Scientist: A proline sits within a helix of our target, an FMN-binding domain-containing protein from Actinomycetes. That helix and a neighboring strand form the site for a nanobody binder, and residues are numbered sequentially along each chain.

Target: MPGTGGSTSPSTSGSASRTVTGDAVDTRWGPVQVQLTVAGGKITDVQVVEYPANNGRDQEINAQALPVLVQETLSAQSARIDMVSGATVTSDGYIGSLQSALDRAGL

Starting nanobody: QVQLVESGGGLVQAGGSLRLSCAASGSIDSNNLMGWYRQAPGKERELVAAIFSDGITNYADSVKGRFTISRDNAKNTVYLQMNSLKPEDTAVYYCNFLSFSPGGNVLSTSTYWGKGTPVTVSS

Colleague: Every structure and binding outcome here is a computer prediction, with nothing measured. The proline is target P67, touched by binder L33, F52, F100 and L107. The binder's CDR3 loop also runs along the strand, forming backbone hydrogen bonds to target V48 and, just beyond the strand, Y51.

Scientist: How does the first trial, N96H/L98T/S108N/T111M in the binder, fare?

Colleague: Predicted binding is reduced, so the starting design remains the parent. In its CDR3, N96 hydrogen-bonds to target Q71, L98 lies against target V70 and Q71, and T111 meets target L74. Threonine at 98 may cover the helix less well, but the variant has no reliable pose to confirm that.

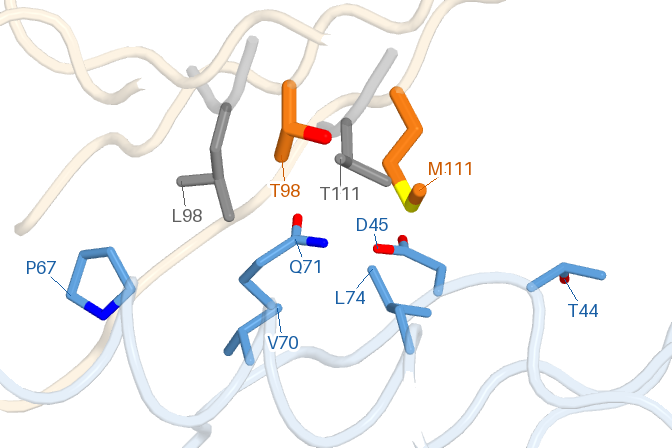
T111M and L98T near target V70, Q71 and L74, with old side chains gray, new ones orange and target residues blue. Only one of the repeated predictions is pictured each time, with dashes for its possible hydrogen bonds; some don't hold up in repeat predictions, and the text doesn't count them.

Scientist: What about L33W/N105Y/L107Q?

Colleague: Predicted affinity decreases sharply. Binder L107 normally nestles among target V48, Y51, L66 and P67, where a polar glutamine probably fits poorly. The placement is uncertain, though, and either new aromatic could contribute.

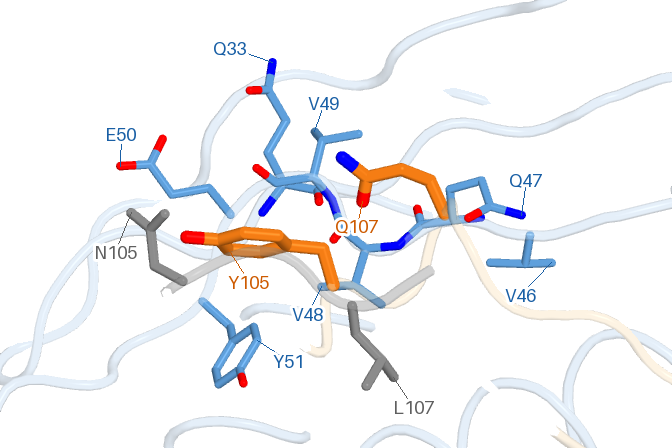
L107Q and N105Y, overlaid on the parent's pose, near target V48, V49 and Y51.

Scientist: And L33I/L98F/V106L?

Colleague: The calculation disfavors it. The parent's L33 and L98 rest on the target helix, and its V106 on target V49. All stay hydrophobic, so shape may matter, but no dependable structure shows how.

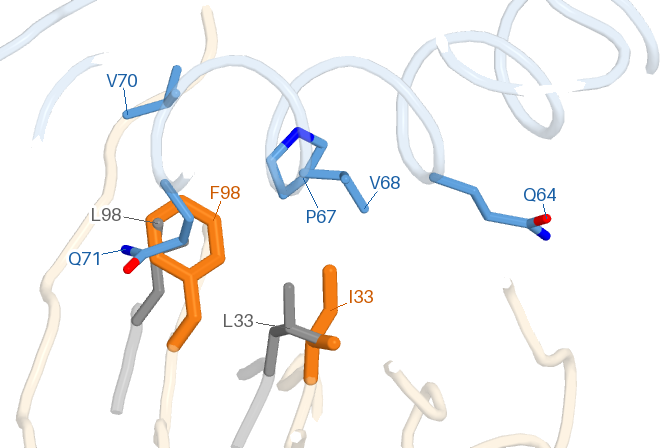
L98F and L33I near target P67, V68, V70 and Q71.

Scientist: What does I56F/G104I/L107V do?

Colleague: It is predicted to be strongly deleterious. Binder I56 and G104 only graze the target in the parent. Valine may be too short to fill the space of L107, and losing glycine may strain the loop, although the new geometry is unresolved.

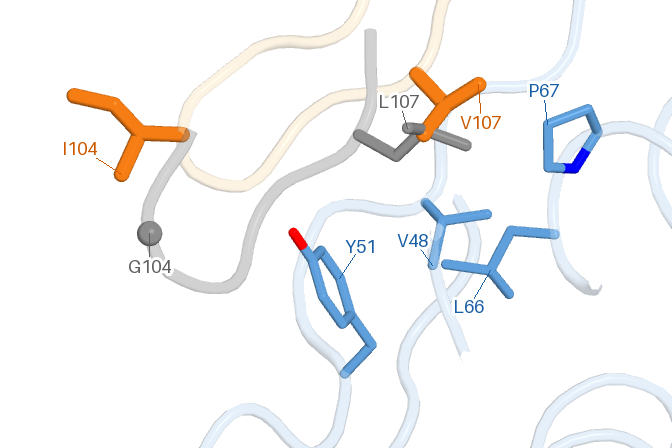
L107V and G104I with target V48, Y51, L66 and P67.

Scientist: How about D54S/N105L/T111L?

Colleague: Predicted affinity decreases. In the parent, D54 skims target Q64, N105 bonds to target Y51 through the backbone, and T111 touches target L74. With no trustworthy pose for the variant, these contacts don't explain the loss.

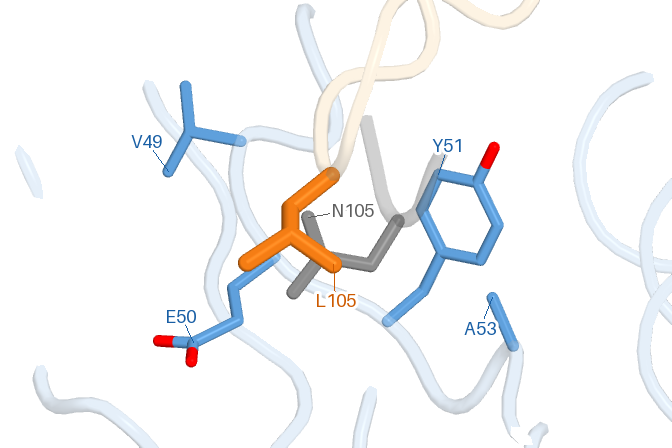
N105L beside target V49, E50, Y51 and A53.

Scientist: And L98N/V106K/S108D/T111I?

Colleague: Predicted binding is greatly reduced. Polar or charged groups replace binder side chains that cover target V70 and V49, which could cost hydrophobic contact. The complex is too uncertain to single out a mutation.

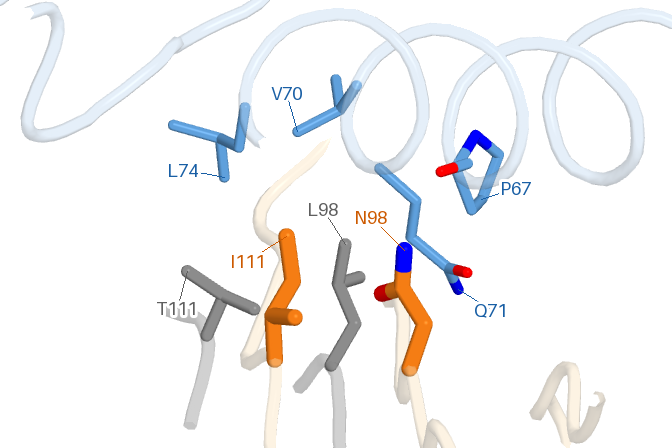
T111I and L98N near target V70, Q71 and L74.

Scientist: What happens with N105Y/L107S/S108N?

Colleague: It is strongly disfavored by the calculation. No convincing pose emerges, but a small, polar serine would presumably leave the hydrophobic patch under binder L107 uncovered. The starting design is still the parent.

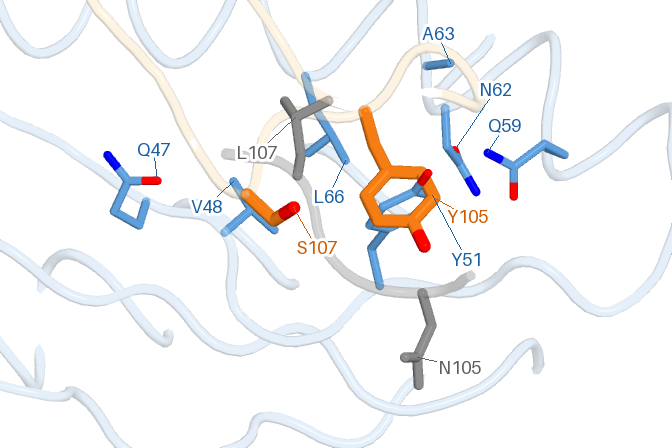
L107S and N105Y, overlaid on the parent's pose, near target V48, Y51 and L66.

Scientist: How does D29S/P102I/S110T compare?

Colleague: Predicted binding is improved, and this becomes the parent. Binder I102 lies against target A63, as the proline does. Binder T110 now brushes target D45, position 29 makes no lasting contact, and L107 loses its packing against target Y51. Replacing proline may relax CDR3, but the contacts offer no clear explanation.

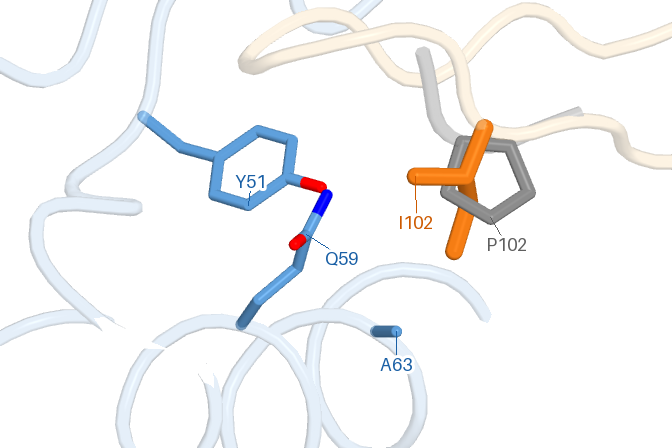
P102I near target Y51, Q59 and A63.

Scientist: What about L33S alone?

Colleague: Predicted affinity increases greatly, and the mutation is carried forward. In the parent, this CDR1 leucine presses on target P67 and Q71, whereas serine only grazes Q71. Binder E44 gains a salt bridge to target K42, while binder L47 and A50 settle against target S75 and Q71, respectively. Binder Y37 loses its contacts with Q71, and L98 leaves target V70. The smaller side chain seems to let the nanobody's body seat differently against the helix.

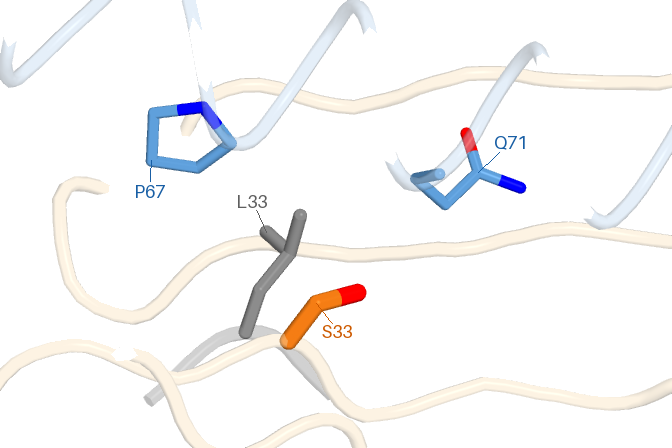
L33S beside target P67 and Q71.

Scientist: And S33L/S101T/G103R?

Colleague: That is predicted to be highly deleterious, so S33 stays. Leucine returns to target P67 and V68, and the new contacts of binder E44, L47 and A50 vanish. Neither T101 nor R103 steadily touches the target. The reversal fits the idea that leucine obstructs the seating, though losing a glycine may also matter.

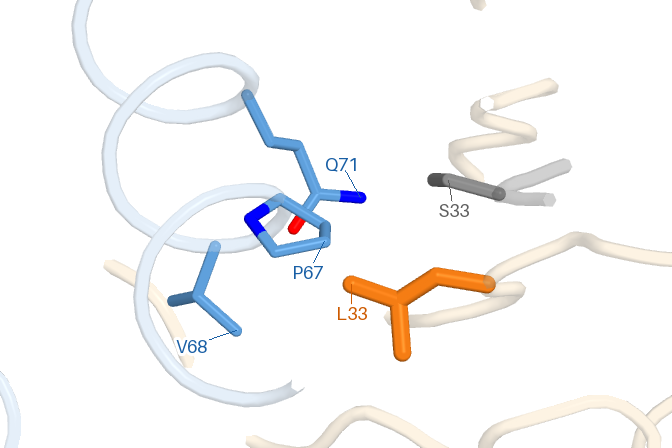
S33L beside target P67, V68 and Q71.

Scientist: What comes of N105V/V106I/T111S?

Colleague: A large decrease in predicted affinity. Binder V105 keeps the backbone bond to target Y51 and adds contact with E50, while binder I106 still covers target V49. However, S111 loses threonine's light touch on target T44, D45 and L74, and binder A50 leaves target Q71. These modest changes only partly explain the drop.

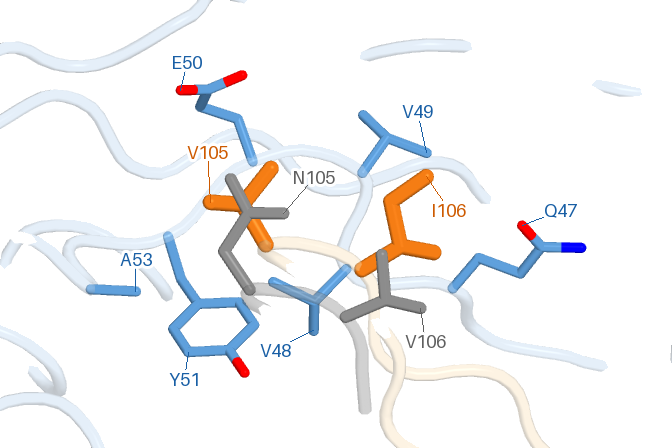
N105V and V106I along target V49, E50 and Y51.

Scientist: How does N31L/D54N/N58L/V106N fare?

Colleague: It is favored by the calculation and becomes the parent. In CDR2, L58 trades a hydrogen bond to target Q71 for packing against V68 and Q71. Binder L31 rests on target P67, N54 skims target Q64, and N106 retains the contact with target V49. Binder S33 and Y37 now hydrogen-bond to Q71, and I56 reaches target V68. Better coverage of the helix plausibly helps, but no mutation is isolated.

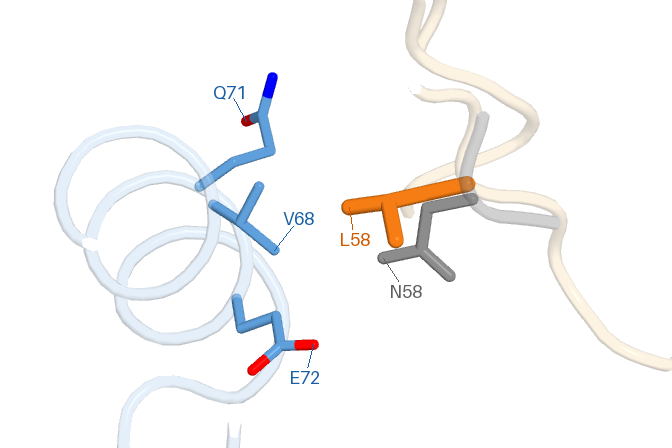
N58L near target V68, Q71 and E72.

Scientist: What about S108N by itself?

Colleague: Predicted binding is essentially unchanged, and the parent keeps serine. Either side chain just brushes target Q47, suggesting that little depends on this swap.

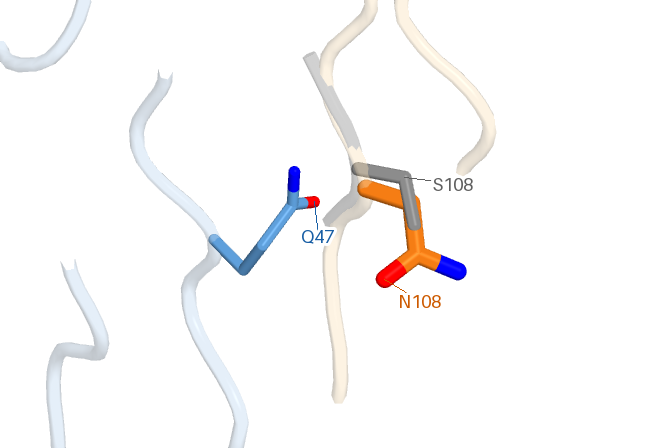
S108N beside target Q47.

Scientist: And N105W?

Colleague: Predicted binding is sharply reduced. The backbone bond to target Y51 survives, and binder S108 gains a hydrogen bond to target Q47. But binder G103 and T111 lose theirs to target Q59 and D45, so the bulky ring may shift CDR3.

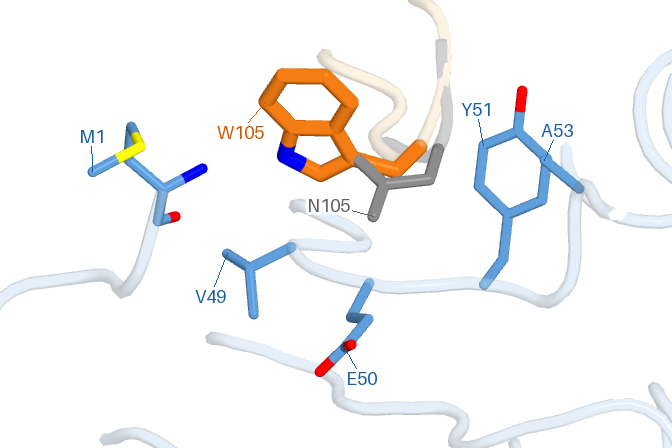
N105W near target V49, E50, Y51 and A53.

Scientist: What does S33A/L98F/L107F do?

Colleague: The calculation strongly disfavors it. Binder F107 keeps leucine's contacts and also reaches target Y51 and V70. Yet A33 cannot make serine's hydrogen bond to target Q71, binder Y37 loses its own, and F98 gives up leucine's close fit against target Q71 and L74. Losses around Q71 may outweigh the added packing.

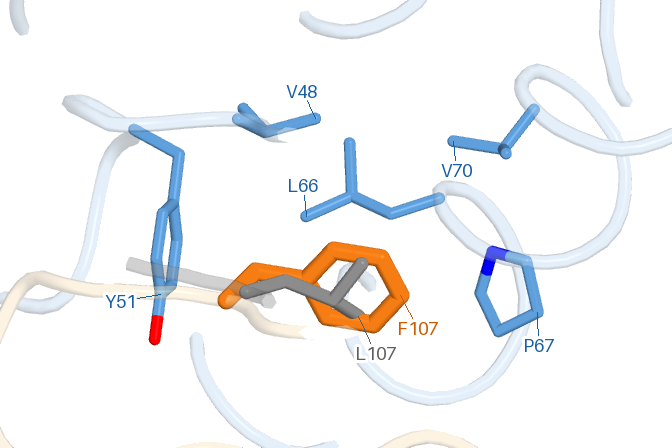
L107F among target V48, Y51, L66, P67 and V70.

Scientist: How about A50E?

Colleague: Predicted affinity decreases steeply, so this CDR2 alanine stays. Glutamate still lies against target Q71 and adds a hydrogen bond to it, but binder S33 loses its bond there, and binder I102 and G103 lose contacts with target Y51. A long, charged side chain probably crowds a snug spot.

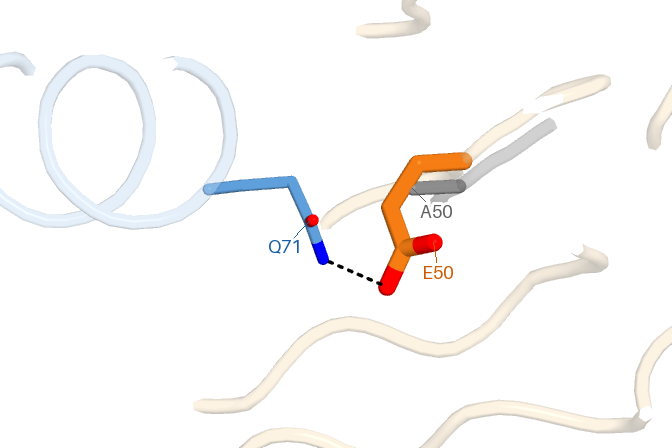
A50E beside target Q71.

Scientist: Which design is best overall?

Colleague: The one carrying D29S/N31L/L33S/D54N/N58L/P102I/V106N/S110T. Its predicted binding is greatly improved over the start, and its interface is modelled with confidence.

Final nanobody: QVQLVESGGGLVQAGGSLRLSCAASGSISSLNSMGWYRQAPGKERELVAAIFSNGITLYADSVKGRFTISRDNAKNTVYLQMNSLKPEDTAVYYCNFLSFSIGGNNLSTTTYWGKGTPVTVSS

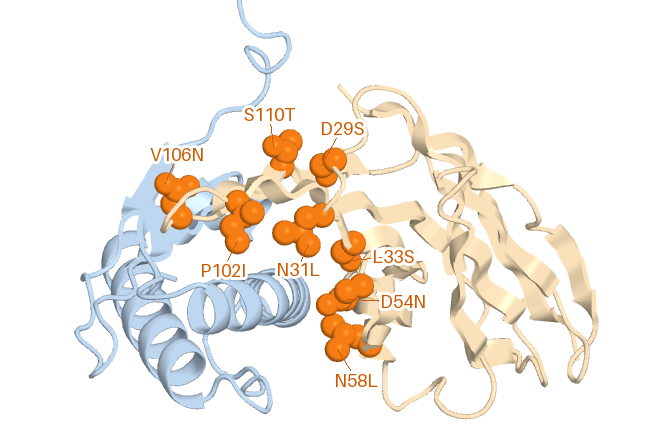
The final complex, with the target pale blue, the binder pale orange and side chains that differ from the start as orange spheres.

Scientist: So what does this target want from a binder?

Colleague: The predictions favor surrounding target Q71 with hydrogen bonds from binder S33 and Y37, a small alanine at 50, and hydrophobic side chains at 52, 58 and 98. Binder L31, I56 and F100 cover the helix at target P67, V68 and V70, while framework E44 pairs with target K42.

Along the strand, they favor backbone pairing from binder 105 and 107, hydrogen-bonding threonines at 109 and 111, and leucine at 107 between strand and helix. Every trial replacing L98, L107 or T111 is disfavored, though always alongside other mutations. The clearest things to avoid are leucine at 33, glutamate at 50 and tryptophan at 105, each of which appears to cost contacts elsewhere in the interface.